Engineer: The target is peptidylprolyl isomerase, with the sequence: MGVTKQLISPGNGTDKPKQGDTITMEYTGTLYDANAPDNKGKQFDSSVGRGDFQTKIGVGQVIRGWDEGVLSADGGMTLGEKCRLTITGDYAYGSRGFPGLIPPNATLVFDVQLKGINSKMM

The starting minibinder is: MISKEELEKFREEVKEVAKKYLDEKQFDDVMEIVYKKAKNKEDMPEIFKALLQKYGKFHFPAQ

Folding the sequences together gives this model.
């Protein structure tokens, strides 16, 4: 299944991003580790301390696991929602990975919070 | 200090991701900083990431 979602904290339950929206997201990305708490292994990046990340969603600007995780998984995220996306390598950086940081075909875990949809902020 | 061979191998490994965020001159500049700062080959990925984020505005969910 490419991407799975675990709810950490509910959003407002009503405001969902749609394809082409600009979302504002806080994230922390780690390598998947089956033996680690919450399967969160080594951290490879985080927006915490660098300002929130803005991207168009559903248009391939981000890895497929984000596009589908945000828009579709469990009915899609709502404004304010925190969740954990577990993303298989083929929905992430694939066989290329990111040299020295993300191995080929690595499964990734992203803890994310949807902080904004276009101009609407949580 | 890393060798020229180690730098060139790393350059080739990151070439495809680098060209999405940096032009050729920026990539050359970034590789020169990696060469000067890395104490061993294991340092190169984190140095490169920091430069890509600083100058290329890279975020890992991006592709």
């Amino acid at each position: 299944m490419g991407v799975t979602k675990q709810l950490i904290s509910p959003g407002n339950g009503t405001d969902k991003p749609k394809q082409g929206d600009t979302i504002t997201m806080e994230y922390t990305g780690t390598l998947y580790d089956a033996n680690a708490p919450d399967n969160k292994g080594k951290q490879f990046d985080s927006s915490v301390g660098r300002g929130d990340f803005q991207t168009k969603i559903g248009v391939g600007q981000v890895i497929r696991g984000w596009d589908e995780g945000v828009l579709s998984a469990d009915g899609g995220m709502t404004l304010g929602e925190k969740c954990r996306l577990t993303i298989t390598g083929d929905y992430a950086y694939g066989s290329r990975g990111f040299p020295g940081l993300i191995p080929p075909n690595a499964t990734l875990v992203f803890d994310v919070q949807l902080k904004g949809i276009n101009s609407k902020m949580m | 200090m890393i060798s020229k061979e180690e730098l060139e191998k790393f350059r080739e490994e990151v070439k495809e991701v680098a060209k999405k965020y940096l032009d050729e001159k920026q990539f050359d500049d970034v590789m020169e900083i990696v060469y000067k700062k890395a104490k061993n080959k294991e340092d190169m990925p984190e140095i490169f990431k920091a430069l890509l984020q600083k100058y290329g505005k890279f975020h890992f969910p991006a592709q």

Analyst: Every structure and binding outcome here is computed, and none is measured.

Engineer: In short, what is the expected effect of E13L+H59W on binding?

Analyst: It is expected to diminish binding greatly. The binder's Glu13, in helix 1, originally rests on target Pro99, while its loop residue His59 hydrogen-bonds to target Tyr27 and Arg50 and lies against Phe53. The mutant cannot be placed reliably, and neither swap can be blamed alone.

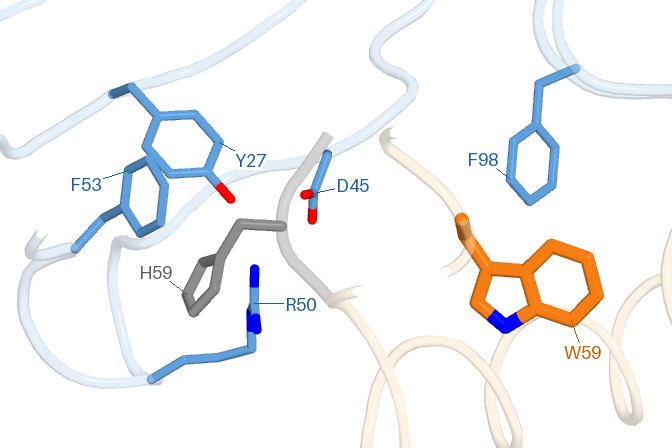
H59W overlaid on the earlier pose near target Tyr27, Arg50 and Phe53, with the old side chain gray, the new one orange and target residues blue. Here and below, any dashes link polar atoms that lie close in one sampled model; the description keeps to bonds found in a majority of the models.

Engineer: True or false: P61L changes binding very little.

Analyst: False; predicted binding deteriorates sharply. Pro61, in the binder's tail loop, nestles among target Tyr27, Phe53, Val62, Trp66 and Phe110, with a backbone hydrogen bond to Ile63. Leucine yields no dependable pose, suggesting that this greasy pocket prefers proline's compact ring and constrained backbone.

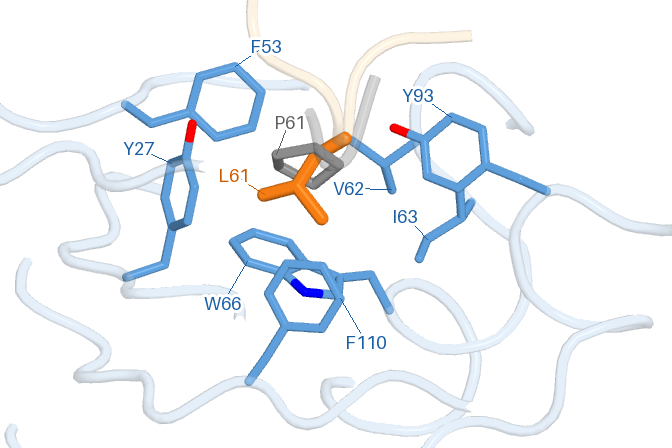
P61L among target Tyr27, Phe53, Val62, Trp66 and Phe110.

Engineer: Would H59F make a stronger or weaker candidate?

Analyst: Much weaker, the prediction suggests, with no trustworthy pose. Phenylalanine keeps an aromatic ring but is larger and less polar than histidine, which may suit the spot beside target Arg50 and Phe53 poorly.

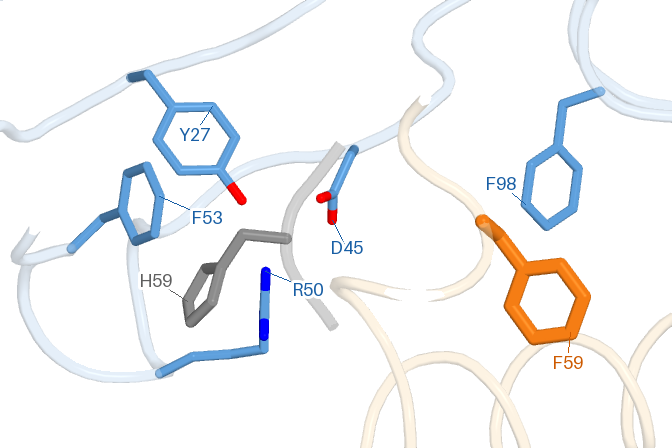
H59F overlaid on the earlier pose near target Tyr27, Arg50 and Phe53.

Engineer: I only have budget for improvements. Does F60I+P61D qualify?

Analyst: It doesn't; predicted binding drops steeply, leaving the pose uncertain. The binder's Phe60 normally sits among target Phe44, Asp45, Tyr93, Phe98, Leu101 and Ile102. Isoleucine may underfill that space, while aspartate would bring charge into the proline's nonpolar pocket.

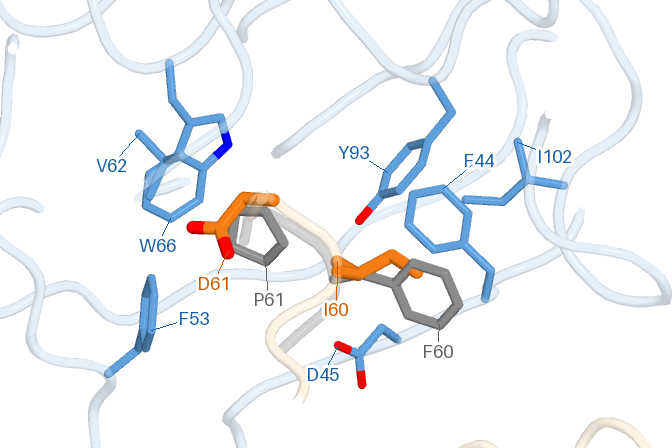
F60I+P61D near target Phe44, Phe53, Trp66 and Tyr93.

Engineer: What should I expect from F60K+P61V?

Analyst: Greatly diminished binding is expected, again without a reliable pose. Lysine would put charge in the largely hydrophobic site of the binder's Phe60, and valine gives up proline's ring. Either could be responsible.

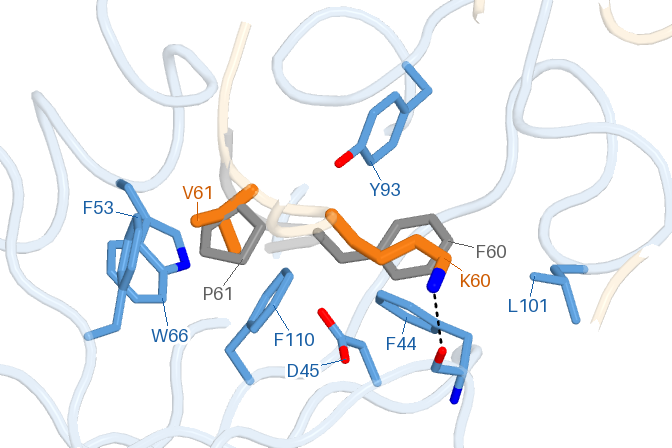
F60K+P61V near target Phe44, Phe53, Trp66 and Tyr93.

Engineer: True or false: E46D makes little difference.

Analyst: False; modelled binding deteriorates. Glu46, in the binder's helix 3, leans on target Leu101, which aspartate only grazes. The charge is unchanged, so reach probably matters.

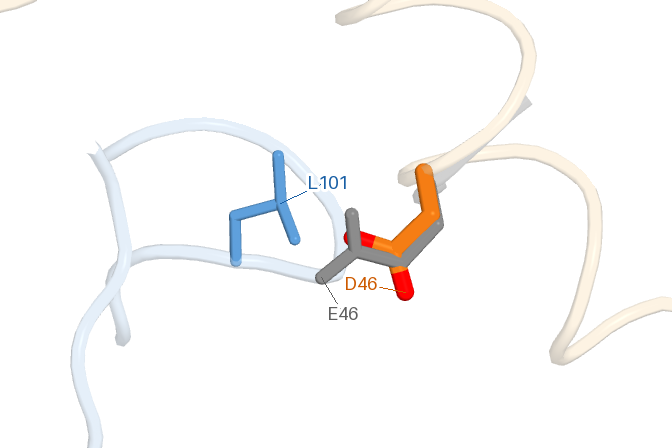
E46D beside target Leu101.

Engineer: Is V14W+L52I stronger or weaker?

Analyst: Weaker, by prediction. In binder helix 1, Trp14 adds target Phe98 to valine's contact with Pro99. But in helix 3, Ile52 loses leucine's hold on Phe98, and Phe48 loses it too. The large ring may be displacing useful packing.

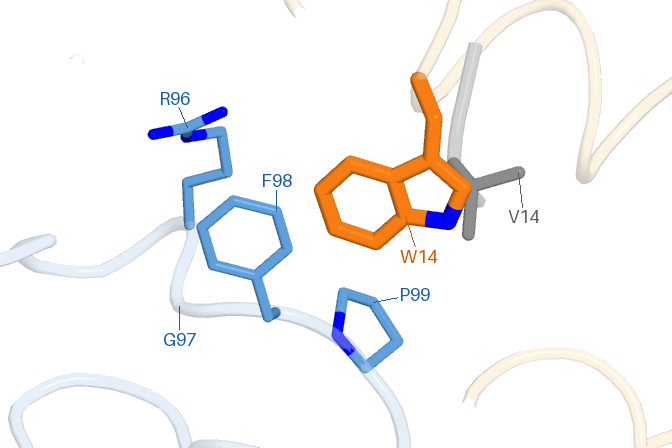
V14W near target Phe98 and Pro99.

Engineer: Does L52M+Q53H earn a place in my budget?

Analyst: It doesn't; predicted binding goes down. The binder's His53 keeps glutamine's hydrogen bond to target Asp45 and adds contact with Arg50, but Met52 no longer settles against target Phe98. Losing leucine's packing is a plausible cause, though not an isolated one.

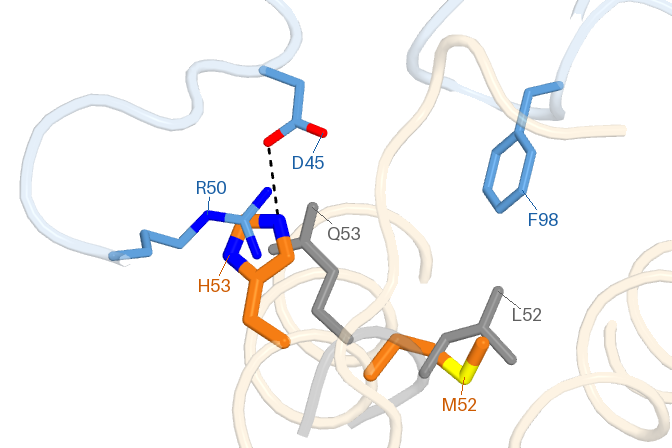
L52M+Q53H near target Asp45, Arg50 and Phe98.

Engineer: What is the expected effect of V14A?

Analyst: It is expected to enhance binding, and it enters the working design. Alanine hardly reaches target Pro99, where valine rested, but the binder's Phe10 and Val17 now meet that proline, and Val17 also reaches target Arg96. A smaller side chain seemingly lets helix 1 seat better. The gain comes despite binder His59 losing its hydrogen bonds and Phe60 losing its backbone bond to target Asp45.

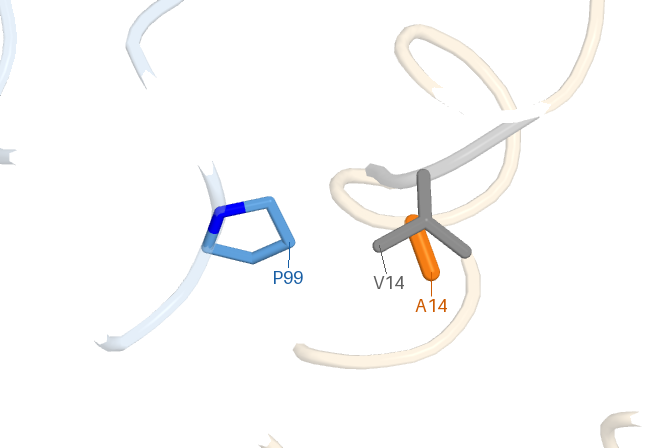
V14A beside target Pro99.

Engineer: True or false: E12K+A14V differs little from this working design.

Analyst: False; computed binding deteriorates. Restored Val14 touches target Pro99 again, and the new contacts of binder Phe10 and Val17 vanish. Binder position 12 has no stable target contact either way, so valine is the likelier cause.

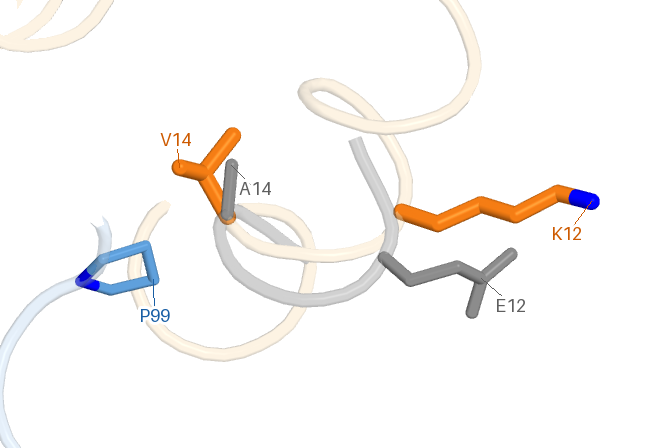
E12K+A14V, shown with target Pro99.

Engineer: Would F48W+H59R be stronger or weaker?

Analyst: Weaker, as modelled. The binder's Trp48 keeps target Phe98 but loses Pro99. Arg59 retains histidine's contact with target Phe53 and bonds to the Gly51 backbone, yet sits against Arg50, where the positive charges may repel.

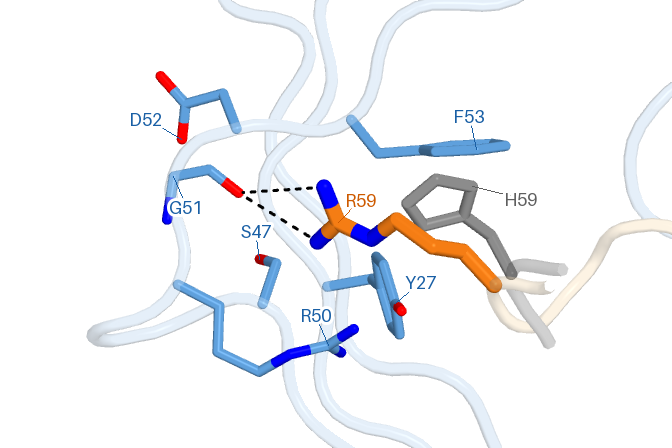
H59R near target Arg50, Gly51 and Phe53.

Engineer: Does F10Y+P61L qualify as an improvement?

Analyst: It doesn't; predicted binding falls a long way. The binder's Tyr10 adds a hydrogen bond to the target's Pro99 backbone, and Leu61 touches more of the pocket than proline does. However, binder Ala62 loses its bond to target Tyr93, and binder Gln63 its bonds to the Gly60 and Val62 backbones. Leucine may push the tail out of alignment.

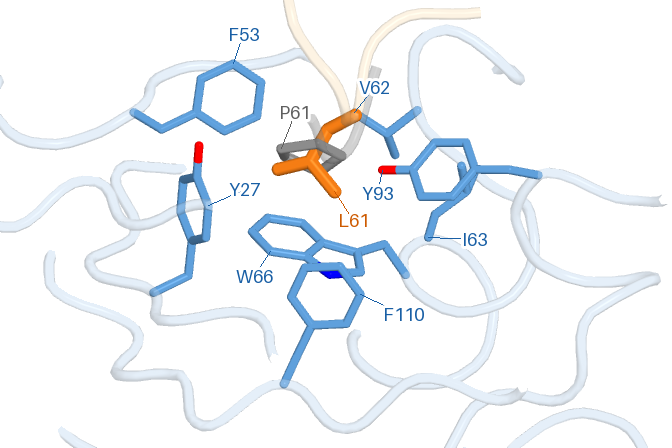
P61L among target Phe53, Val62, Trp66 and Tyr93.

Engineer: Briefly, what should K49T do?

Analyst: It is expected to diminish binding greatly. Lys49, in binder helix 3, forms a salt bridge with target Asp45, bonds to the Phe44 backbone and lies along Phe98 and Leu101. Threonine keeps only Leu101, so length and charge both probably count. The binder's His59 regains its hydrogen bonds without making up the loss.

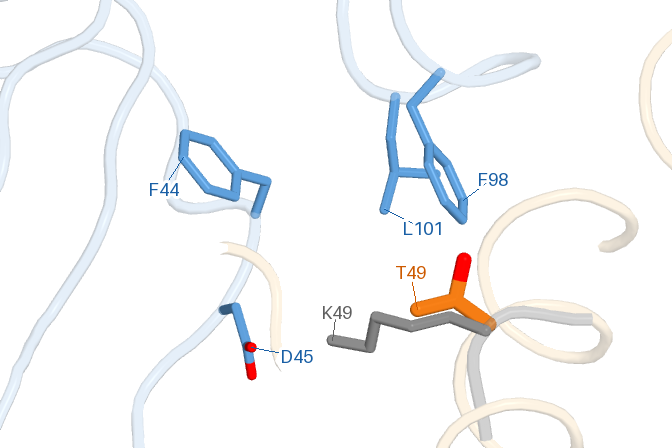
K49T near target Phe44, Asp45, Phe98 and Leu101.

Engineer: True or false: A14F+F48W leaves binding much the same.

Analyst: False; predicted binding deteriorates severely. Unlike alanine, the binder's Phe14 presses on target Phe98 and Pro99, but Trp48 only skims Phe98, and binder Phe10 and Val17 lose Pro99. Added bulk seems to hold the helices off this target loop.

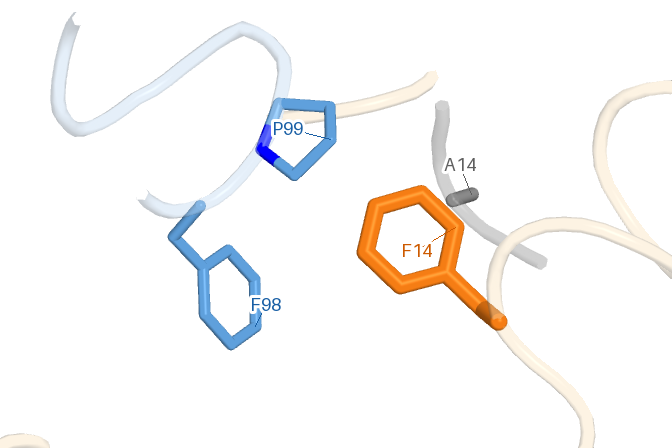
A14F beside target Phe98 and Pro99.

Engineer: Is K20Y+P61W a stronger or weaker candidate?

Analyst: Far weaker, by prediction. Tyr20, in binder helix 1, replaces a like-charge encounter with target Arg96 by packing, which looks helpful. But Trp61 loses proline's contact with target Trp66, and binder Ala62 loses its bond to Tyr93. Tryptophan is probably too large for the pocket.

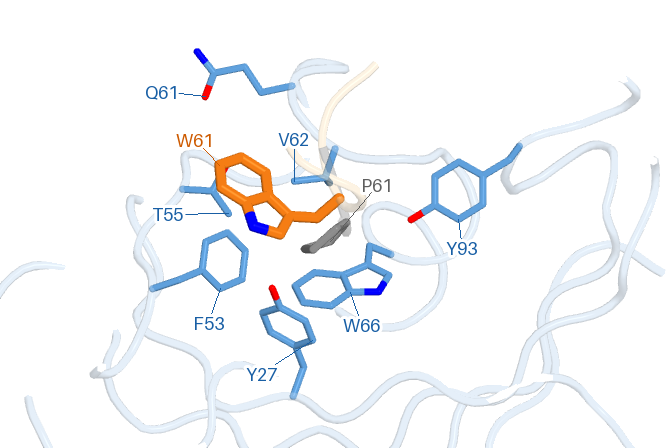
P61W near target Tyr27, Phe53, Trp66 and Tyr93.

Engineer: Does E16M+Q53L qualify for my budget?

Analyst: It qualifies; predicted binding goes up, and both swaps join V14A in the working design. In binder helix 1, Met16 merely brushes target Arg96, as glutamate does. Leu53 gives up glutamine's hydrogen bonds to target Asp45 and Arg50 and makes no lasting contact. These contacts don't explain the gain, and neither swap can take sole credit.

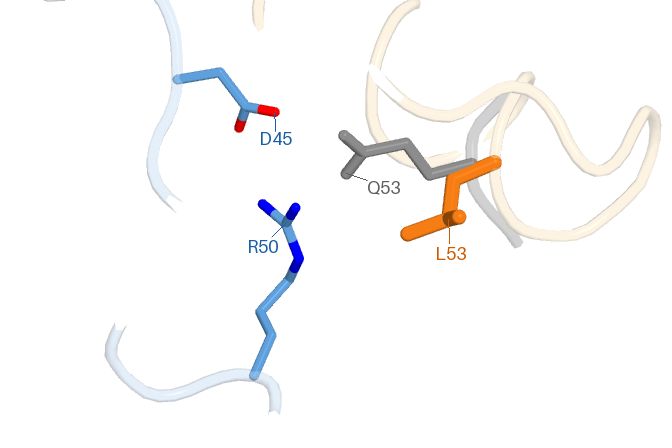
Q53L near target Asp45 and Arg50.

Engineer: What is the expected effect of F10V+P61F?

Analyst: Binding is expected to diminish greatly, and no credible pose emerges. Valine may fall short of target Pro99, which the binder's Phe10 reaches, while Phe61 may overfill the proline's pocket.

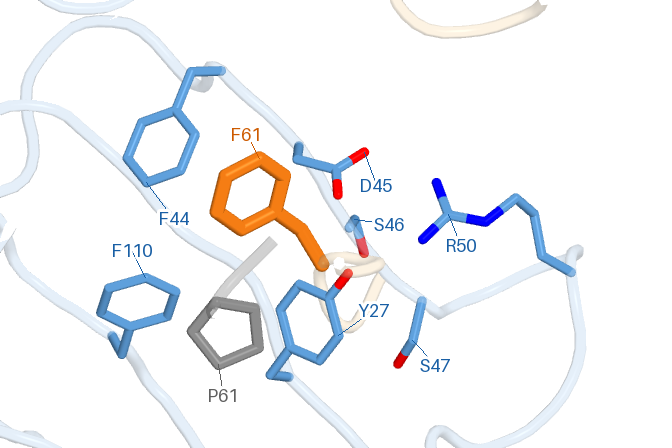
P61F overlaid on the earlier pose near target Tyr27, Phe44, Asp45 and Phe110.

Engineer: Which design comes out best overall?

Analyst: V14A+E16M+Q53L, predicted to bind far better than the start, with a confidently modelled interface: MISKEELEKFREEAKMVAKKYLDEKQFDDVMEIVYKKAKNKEDMPEIFKALLLKYGKFHFPAQ

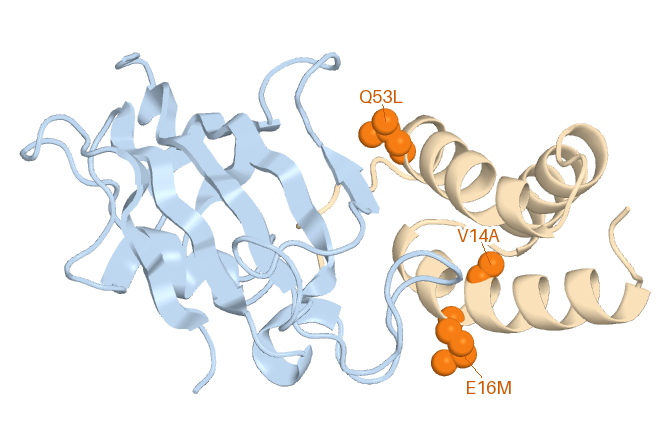
The final complex, with the target pale blue, the binder pale orange and the side chains changed by V14A+E16M+Q53L as orange spheres.

Engineer: What does this target want from a binder?

Analyst: The predictions favor a tail that places Pro61 in the target's pocket of Phe53, Val62, Trp66 and Phe110, with aromatic Phe60 alongside and the hydrogen bonds of Ala62 and Gln63 intact. Every mutant replacing that proline fares far worse. At binder position 59, histidine is preferred to phenylalanine, and mutants carrying tryptophan or arginine there also lose.

In the binder's helix 3, they favor long, positive Lys49 against target Asp45, Glu46 reaching Leu101, and Phe48 and Leu52 against Phe98. In helix 1, they favor a small residue at 14, with Phe10 and Val17 lying on the target loop from Arg96 to Pro99. Binder Met16 and Leu53 are supported only as a pair.

They argue against extra bulk at binder positions 14 and 48, charge at 60 and 61, and shorter side chains at 46 and 49. A swap that adds contacts of its own can still lose when its neighbors give up theirs.